# Editing a minibinder against a Streptomycetaceae deaminase

The target is a deaminase from Streptomycetaceae: MPHTVSTLLVDRTVYTQSNVLGEGDPELHSAVQEFLDGLPPYQREPFAARCAETGLISDVLHRLDEQRGDGGEITLDEARPHFAESWISSIAVRPDDEQEHGKPVAPCRSCAALLAELGVEVVEVGQR

The starting design is an 81-residue helical minibinder: SIEDLIREVAKALEIVEIILKKGGIKPDKDEIEEIFEETVKEYVEAYKEYYGLDDDEADELKDEVYDEAKDDLEDFYKELN

The predicted pose of the binder on its target:
Amino acid sequence: MPHTVSTLLVDRTVYTQSNVLGEGDPELHSAVQEFLDGLPPYQREPFAARCAETGLISDVLHRLDEQRGDGGEITLDEARPHFAESWISSIAVRPDDEQEHGKPVAPCRSCAALLAELGVEVVEVGQR
Amino acid sequence: SIEDLIREVAKALEIVEIILKKGGIKPDKDEIEEIFEETVKEYVEAYKEYYGLDDDEADELKDEVYDEAKDDLEDFYKELN
């Protein structure tokens, strides 16, 4: 399975996370999982829950839950203002393939939809 | 190899720099060092899983990668500030 490391800037904080390897689906924040489950078939990627992008969003939402401290779970609608002026970028980790190692990786269809729903801008290294 | 991983981390830090510039973030040296440490940590974990390293091997790799990358911290700070 390909390794990807993603970097997300949101609320003036930088988050870095690799994609999930090993057992099946990770435990994502319910708002993320419900969004992915609700995507139409043409946007649904079977591996979307394992992408670094989804894990990063999930972690931010968990932190927002902790900051609120009310025992509830934030919704995407409630979270969207926190993602104003946010950016994400991803690169490949391919230690045995020097040609692919370190290349920009575009988000998959499902992650792209999630990022667009929250208003996160995708940035590619070496583009601008 | 460790040289490959060091190159990989340097690319990831370039991404962090670009993103921080887009957000107008001007971190202090402690904040930059924390970002460096977290980035190195994530890359070493990916590498550890790929090659089946134990905790001691991964810790040694983390220290070596961080030491090699940290020569760039001053330049990184200047580029953001």
């Amino acid at each position: 399975m390909p390794h990807t490391v993603s970097t997300l800037l949101v609320d003036r904080t930088v988050y870095t996370q690799s994609n999930v390897l090993g057992e099946g689906d990770p435990e994502l924040h319910s708002a993320v999982q419900e969004f992915l489950d609700g995507l139409p078939p043409y946007q649904r990627e079977p591996f979307a829950a394992r992408c670094a992008e989804t894990g990063l969003i999930s972690d931010v939402l968990h932190r927002l839950d902790e900051q609120r401290g009310d025992g509830g779970e934030i919704t995407l609608d409630e979270a969207r203002p926190h993602f104003a002026e946010s950016w994400i970028s991803s690169i490949a980790v391919r230690p045995d393939d020097e040609q692919e190692h370190g290349k920009p990786v575009a988000p998959c269809r499902s992650c792209a939809a999630l990022l667009a729903e929250l208003g996160v801008e995708v940035v590619e290294v070496g583009q601008r | 190899s460790i040289e490959d991983l060091i190159r990989e981390v340097a690319k990831a830090l370039e991404i962090v720099e670009i993103i921080l510039k887009k957000g107008g973030i001007k971190p202090d040296k402690d904040e930059i060092e924390e970002i460096f440490e977290e980035t190195v940590k994530e890359y070493v974990e990916a590498y550890k899983e790929y090659y089946g390293l134990d905790d001691d091997e991964a810790d040694e790799l983390k220290d070596e990668v961080y030491d090699e990358a940290k020569d760039d911290l001053e330049d990184f700070y200047k580029e953001l500030n």

The site is a set of target strands bordered by loops. The strands present a largely hydrophobic surface, including Val5, Leu9, Val14, Trp87, Ile91 and Val123, with a polar stretch from Thr16 to Ser18. A target loop adds Val93, Pro95, Asp96 and His101. The binder meets this surface mainly with its first two helices. All structures and outcomes here are computed, and none has been confirmed by experiment.

1. Ile19Leu and Ala46Ile together are predicted to stabilize the complex relative to the starting design. In helix 1, Leu19 stays against target Thr7 and Leu9 and trades Ile88 for Trp87 and Val123. In helix 2, Ala46 reaches only target His3, whereas Ile46 extends to Ser18 and Val93, plausibly filling space that a methyl group leaves empty. Binder Val16 also gains target Val14, while binder Tyr43 loses Ile91. Both edits are carried forward.

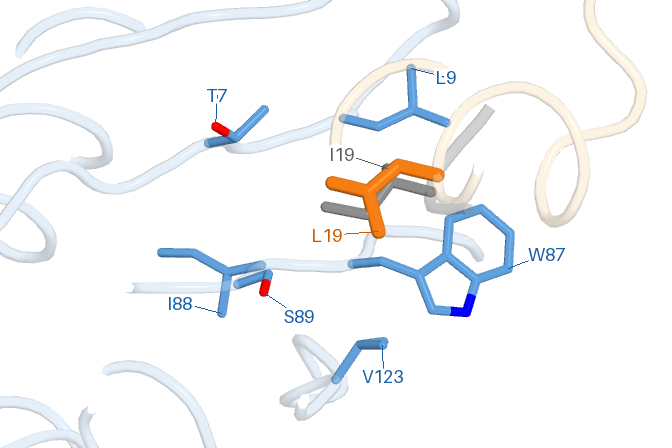
Ile19Leu is shown near target Thr7, Leu9, Trp87 and Val123, with the old side chain gray, the new one orange and target residues blue. Dashes in these pictures mark polar contacts in a single prediction; the description keeps to bonds found in a majority of the models.

2. With Leu19Ile and Glu42Tyr, predicted binding is essentially unchanged. Ile19 regains target Ile88 but gives up Thr7 and Val123. In helix 2, Tyr42 lies along target Thr16, Gln17 and Ser18 without the glutamate's hydrogen bonds to Ser18, and binder Tyr50 loses its bond to target Asp96. Those bonds may therefore be dispensable. Neither edit is kept.

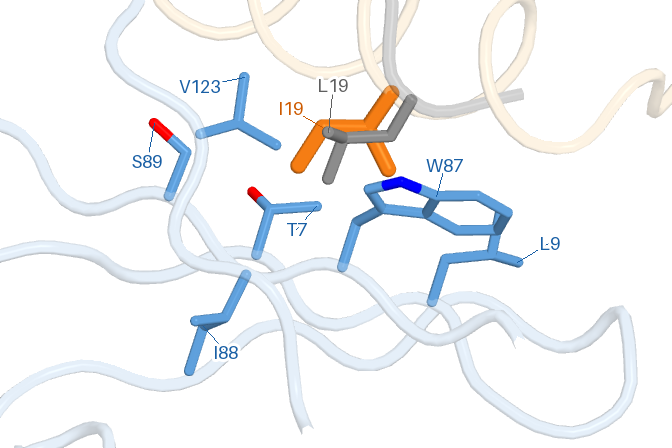
Leu19Ile is shown with target Leu9, Trp87, Ile88 and Val123.

3. Leu19Phe with Glu42Thr is predicted to be tolerated, without a gain. The phenyl ring keeps the leucine's partners and spreads to target Leu8, Ile88 and Ser89, although binder Lys22 loses target Val123. Thr42 gives up the hydrogen bonds to target Ser18 and rests against Val5, Gln17 and Ser18. There seems to be room for a ring at position 19, but a wider footprint need not make a better interface. The best design so far stands.

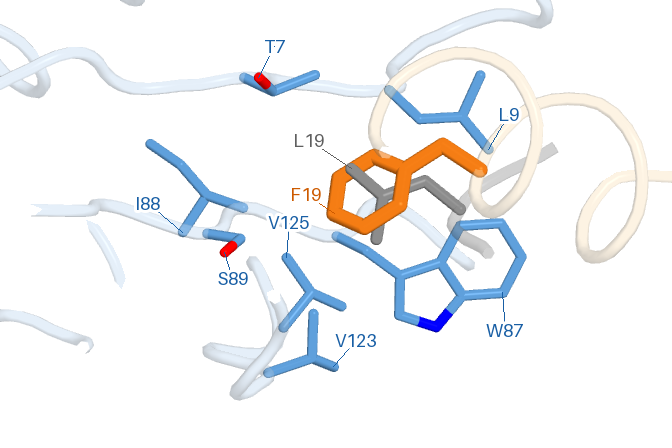
Leu19Phe is shown among target Thr7, Leu9, Trp87, Ile88, Ser89 and Val123.

4. Ile25Met and Tyr43Phe leave the modelled interaction about as strong as before. In the loop after helix 1, methionine meets target Leu9 and Arg12 just as isoleucine does. In helix 2, Phe43 retains target Val5 and Val93, which suggests that the ring matters more than the hydroxyl against these valines. The edits are not retained.

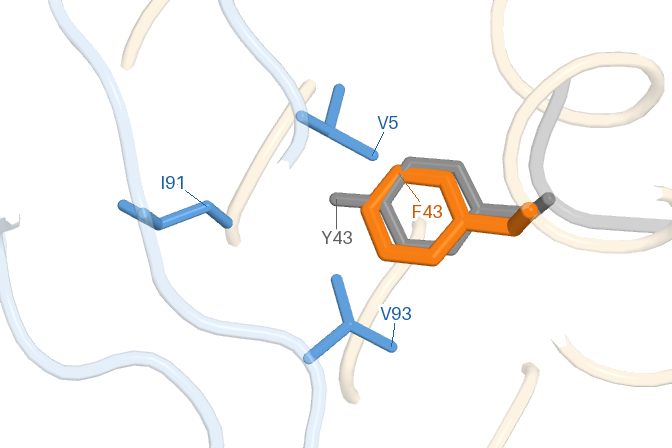
Tyr43Phe is shown beside target Val5, Ile91 and Val93.

5. Lys11Ser with Ile46Tyr is expected to hurt. In helix 1, Lys11 hydrogen-bonds to the backbone of target Gly102, whereas the short serine only grazes Ile91 and His101. Tyr46 forms a hydrogen bond to target Gln17 but abandons His3, Ser18 and Val93. Binder Glu42 also loses its bonds to Ser18, and binder Tyr47 leaves target Pro95. The ring at 46 may be too bulky to let helix 2 seat properly, though the missing lysine could matter as much. Both edits are dropped.

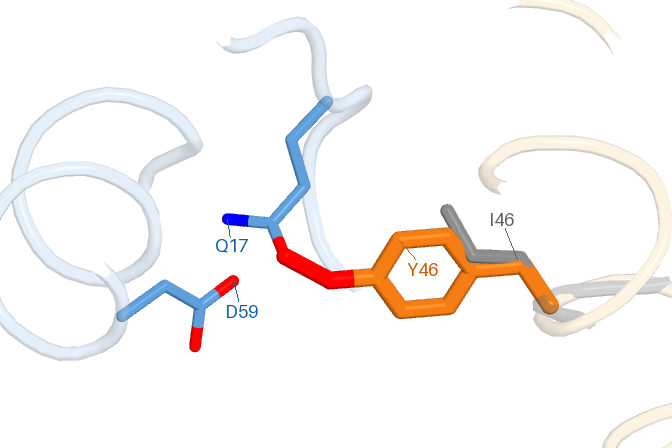
Ile46Tyr is shown with target Gln17 and Asp59, the old binder superimposed on the new pose.

6. Ala12Val and Glu42Thr improve predicted binding. In helix 1, Ala12 has no consistent partner, while valine comes into light contact with target Val5, Thr7, Thr16 and Ile91. Thr42 again exchanges the Ser18 hydrogen bonds for contact with target Val5, and binder Ile46 gains target Leu21. Small branched side chains may fit snugly over these strands. Glu42Thr brings no gain in variant 3, which hints at a role for Val12, but the different companion edit there prevents a clean comparison. This becomes the best design so far.

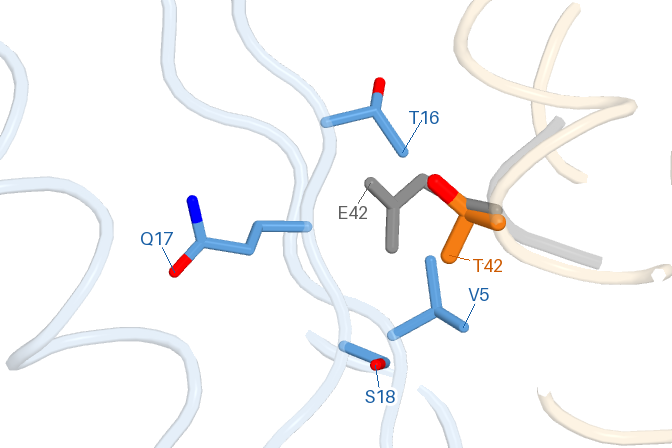
Glu42Thr is shown with target Val5, Thr16, Gln17 and Ser18.

7. Leu19Tyr with Ile46Tyr is predicted to be severely damaging. Beforehand, Leu19 sits against target Thr7, Leu9 and Val123, and Ile46 against His3, Ser18, Leu21 and Val93. The variant cannot be placed reliably on the target, so there are no new contacts to interpret. Forcing large, hydroxyl-bearing rings into both mostly nonpolar patches is a plausible cause, consistent with the earlier setback involving Tyr46. The pair is discarded.

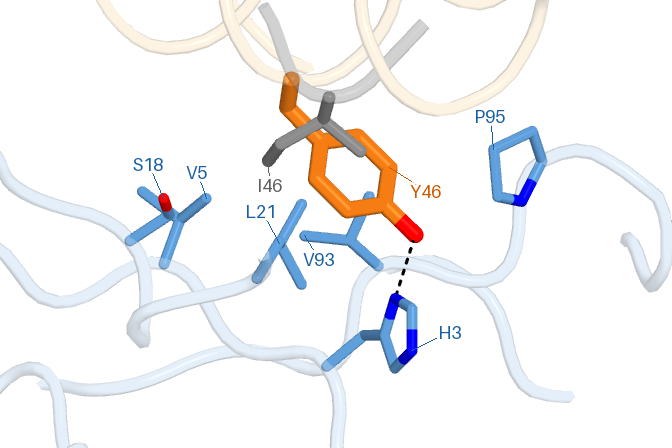
Ile46Tyr is shown with target His3, Ser18, Leu21 and Val93.

8. With Ile15His and Glu49Gln, the modelled interaction gets weaker. His15, in helix 1, keeps target Ile91 and Val125 and adds a hydrogen bond to Ser89. Gln49, in helix 2, stays on target Leu21, although binder Ile46 loses that residue. The new bond may not repay the cost of burying a polar ring between aliphatic side chains, but the lost charge at 49 could also contribute. Neither edit goes forward.

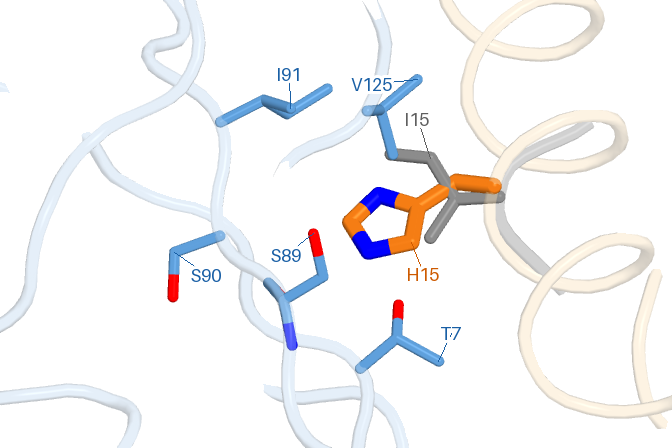
Ile15His is shown near target Ser89, Ile91 and Val125.

9. Lys11Glu and Thr42Asn are predicted to destabilize the complex. The glutamate side chain cannot donate the lysine's hydrogen bond to the backbone of target Gly102, and it finds no lasting partner. Asn42 hydrogen-bonds to the backbone and side chain of target Thr16 and stays by Gln17, but leaves Val5 and Ser18. The added polar bonds apparently fail to offset these losses, and the best design so far is unchanged.

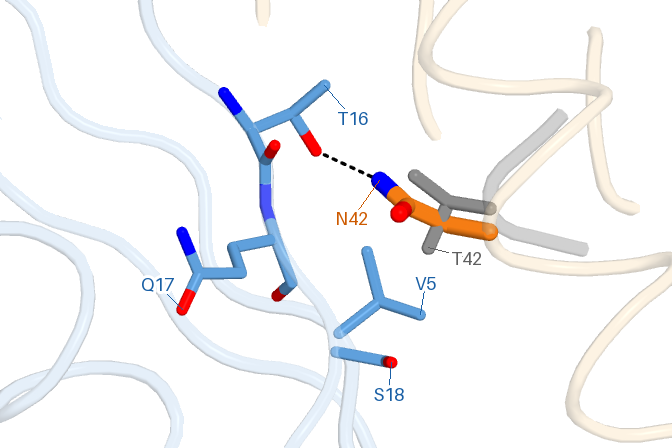
Thr42Asn is shown beside target Val5, Thr16, Gln17 and Ser18.

10. Lys22Trp with Tyr51Lys reduces predicted binding. Near the end of helix 1, Lys22 lies against target Trp87 and Val123, probably using its long aliphatic stem. Tryptophan keeps only Val123, which binder Leu19 now loses. In helix 2, Tyr51 covers target Pro95, a commonly favorable pairing of rings, while Lys51 makes no persistent contact. Both positions lose packing, so either could be responsible, and both edits are dropped.

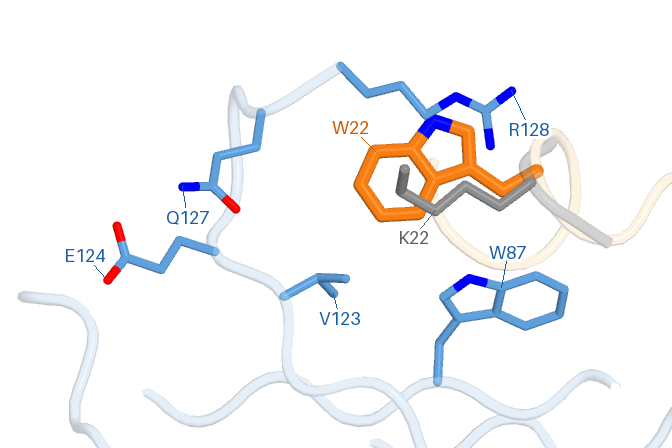
Lys22Trp is shown with target Trp87, Val123 and Glu124.

11. Lys11Leu and Val12Leu are expected to hurt. Leu11 finds target Ile91 but cannot hydrogen-bond to the Gly102 backbone. Leu12 settles on target Val5 alone, in place of the valine's light, distributed contacts. In helix 2, Thr42 loses target Ser18 and Ile46 loses Leu21, suggesting that the changes disturb the neighboring helix. Extra hydrophobic surface does not appear to replace the lysine's amino group, and neither edit is kept.

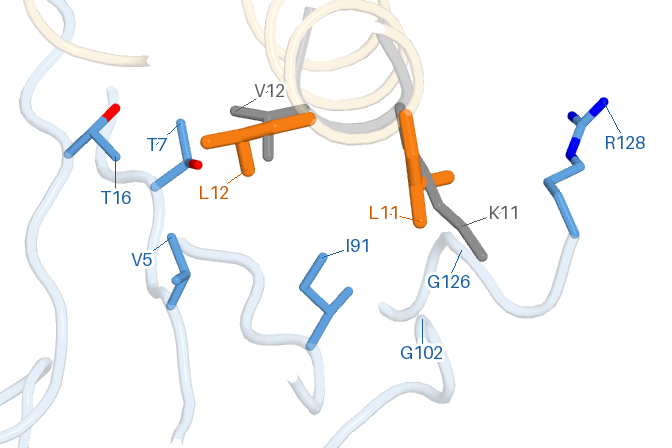
Lys11Leu and Val12Leu are shown among target Val5, Thr7, Thr16, Ile91 and Gly102.

12. Val12Ile with Ile35Val is predicted to be tolerated, with no advantage. Ile12 makes firmer contact than valine with target Val5 and Ile91, while position 35 in helix 2 still reaches target Val14 after being shortened. Both positions seem to accept either branched residue, unless small opposing effects cancel. Val12 and Ile35 remain.

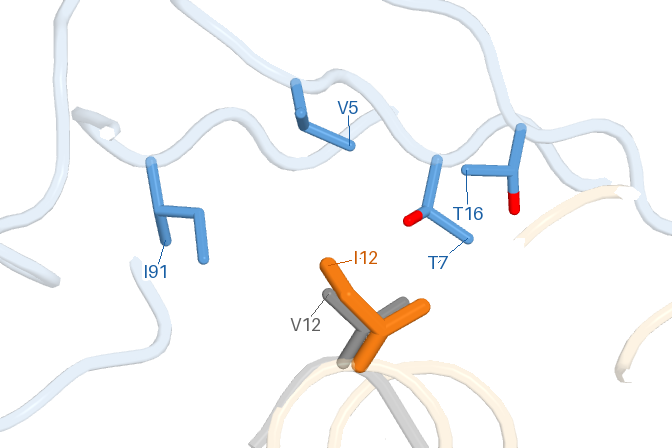
Val12Ile is shown with target Val5, Thr7, Thr16 and Ile91.

13. Gly23Trp and Tyr43Leu weaken the modelled interaction. At the end of helix 1, Gly23 only skims target Leu9 and Trp87, whereas tryptophan leans on Glu85 and Trp87. Nearby, binder Leu19 loses target Thr7 and binder Lys22 loses Val123. Leu43 holds target Val5 but no longer spans to Val93, as both tyrosine and phenylalanine do. Crowding at 23 or the missing ring at 43 could explain the result, despite a new hydrogen bond from binder Tyr47 to target His101. The variant is set aside.

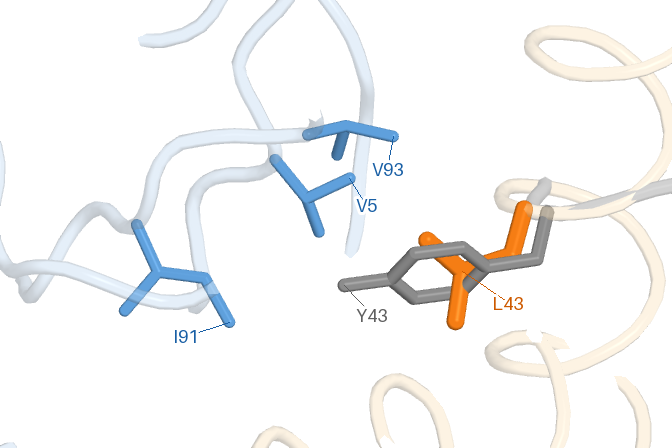
Tyr43Leu is shown near target Val5, Ile91 and Val93.

14. Glu8Gly with Pro27Met is predicted to stabilize the complex greatly. In helix 1, Gly8 gives up the glutamate's hydrogen bond to target His101 and only brushes Ile91 and His101. In the binder loop, Met27 lightly touches target Arg12 and Val14, where proline has no regular contact. Binder Asp4 now hydrogen-bonds to the backbone of target Asp96 and, through its own backbone, to His101. Meanwhile binder Leu20 loses target Val14, and Thr42 loses Val5 and Gln17. Removing the side chain at 8 may let the start of helix 1 settle against the target loop, but the contacts do not fully explain so large a gain, and neither edit is tested alone. Both are carried forward.

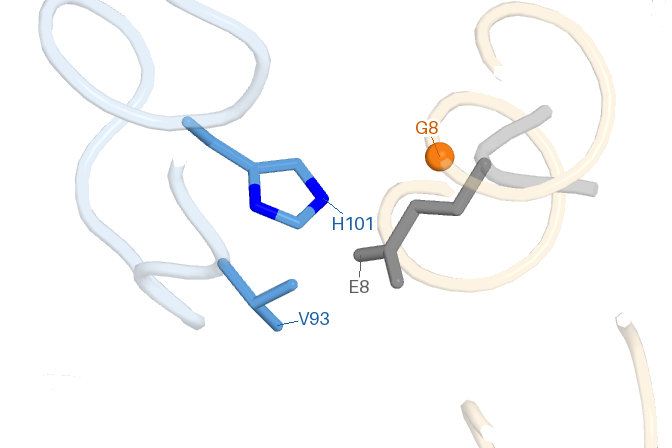
Glu8Gly is shown beside target Val93 and His101.

15. Asp4Ser and Glu49Asn leave predicted binding about the same. Ser4 removes a negative charge close to target Asp96, bonds to the backbone of Pro95 instead of Asp96, and preserves the main-chain bond to His101. Asn49 bonds to the backbone of target Leu21 where glutamate bonds to Gly22, and binder Tyr50 gains a bond to Asp96. These polar contacts look interchangeable, and relieving the like-charge pairing brings no evident net benefit. Neither edit is adopted.

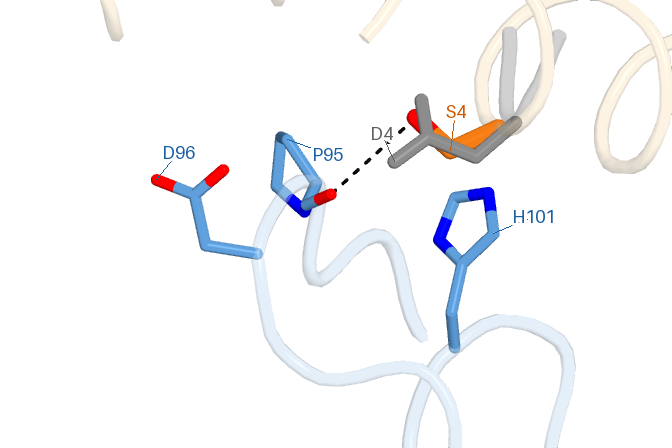
Asp4Ser is shown with target Pro95, Asp96 and His101.

16. Ile18Val with Glu79Asp is expected to make little difference. In helix 1, the smaller Val18 still meets target Val125, and binder Lys11 gains a hydrogen bond to that residue's backbone. Position 79, in helix 3, does not engage the target with either acid. The isoleucine's extra carbon seems unimportant, and the best design so far stays in place.

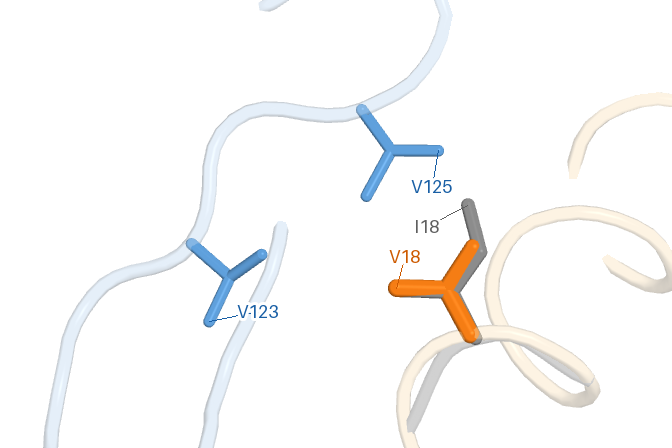
Ile18Val is shown next to target Val123 and Val125.

17. Gly23Ala and Asp28Ser are predicted to be neutral. The alanine methyl replaces a glancing approach to target Leu9 and Trp87 with definite contact on Trp87, while loop position 28 stays off the target in both forms. The added surface may be too small or too peripheral to matter. The edits are not kept.

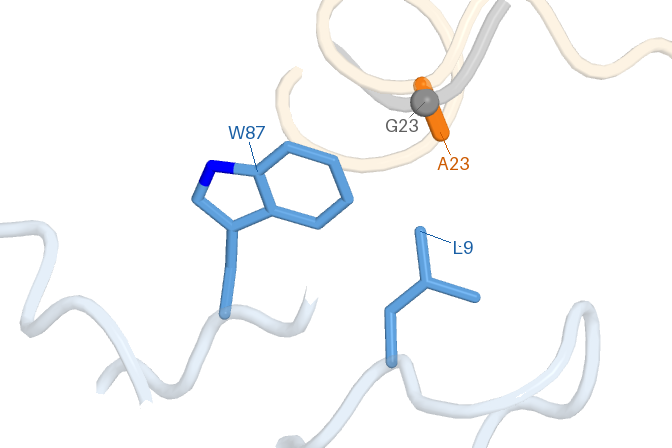
Gly23Ala is shown with target Leu9 and Trp87.

18. With Gly23Ala and Phe36Trp, predicted binding is again unchanged. Ala23 rests on target Trp87 as before, and neither aromatic residue at position 36 in helix 2 engages the target consistently. The same result with different companions suggests that Gly23Ala is itself close to neutral. Neither edit is retained.

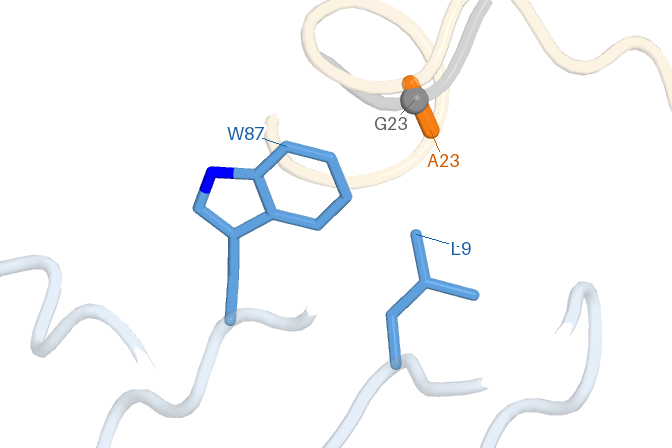
Gly23Ala is shown in this variant beside target Leu9 and Trp87.

The best design overall is variant 14, which carries Glu8Gly, Ala12Val, Ile19Leu, Pro27Met, Glu42Thr and Ala46Ile. Its interface is modelled with confidence, and its predicted binding is far better than that of the starting design.

Its sequence is: SIEDLIRGVAKVLEIVEILLKKGGIKMDKDEIEEIFEETVKTYVEIYKEYYGLDDDEADELKDEVYDEAKDDLEDFYKELN

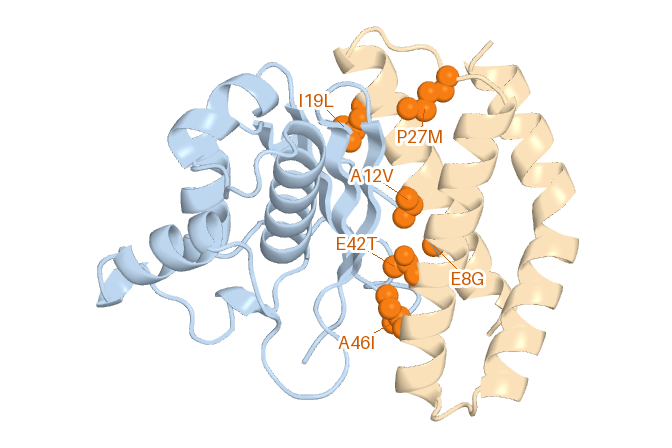
The whole final complex is shown with the target pale blue, the binder pale orange and the side chains that differ from the start as orange spheres.

Because the edits come in pairs, the preferences of single positions are inferences. On helix 1, the predictions favor a hydrophobic face of moderate bulk: valine or isoleucine at 12 and 18, Ile15 against target Ile91 and Val125, and Leu19 among target Thr7, Leu9, Trp87 and Val123, where isoleucine and phenylalanine also appear tolerated. They favor lysines on either side, with Lys11 reaching the target backbone (Gly126 in the final model) and Lys22 lying along Trp87. Glycine at 8 is favored together with Met27, a combination in which binder residue 4 hydrogen-bonds to the target loop bearing His101.

On helix 2, the predictions favor a compact Thr42 in company with Val12, an aromatic ring at 43 across target Val5 and Val93, Ile46 among target His3, Ser18, Leu21 and Val93, and tyrosines around target Pro95. They argue against tyrosine at 46, especially with another at 19, and against variants that replace Lys11, make position 15 polar, put tryptophan at 22 or 23, or remove the ring at 43 or 51. On the target's strands, they favor preserving close nonpolar packing over trading it for a new hydrogen bond.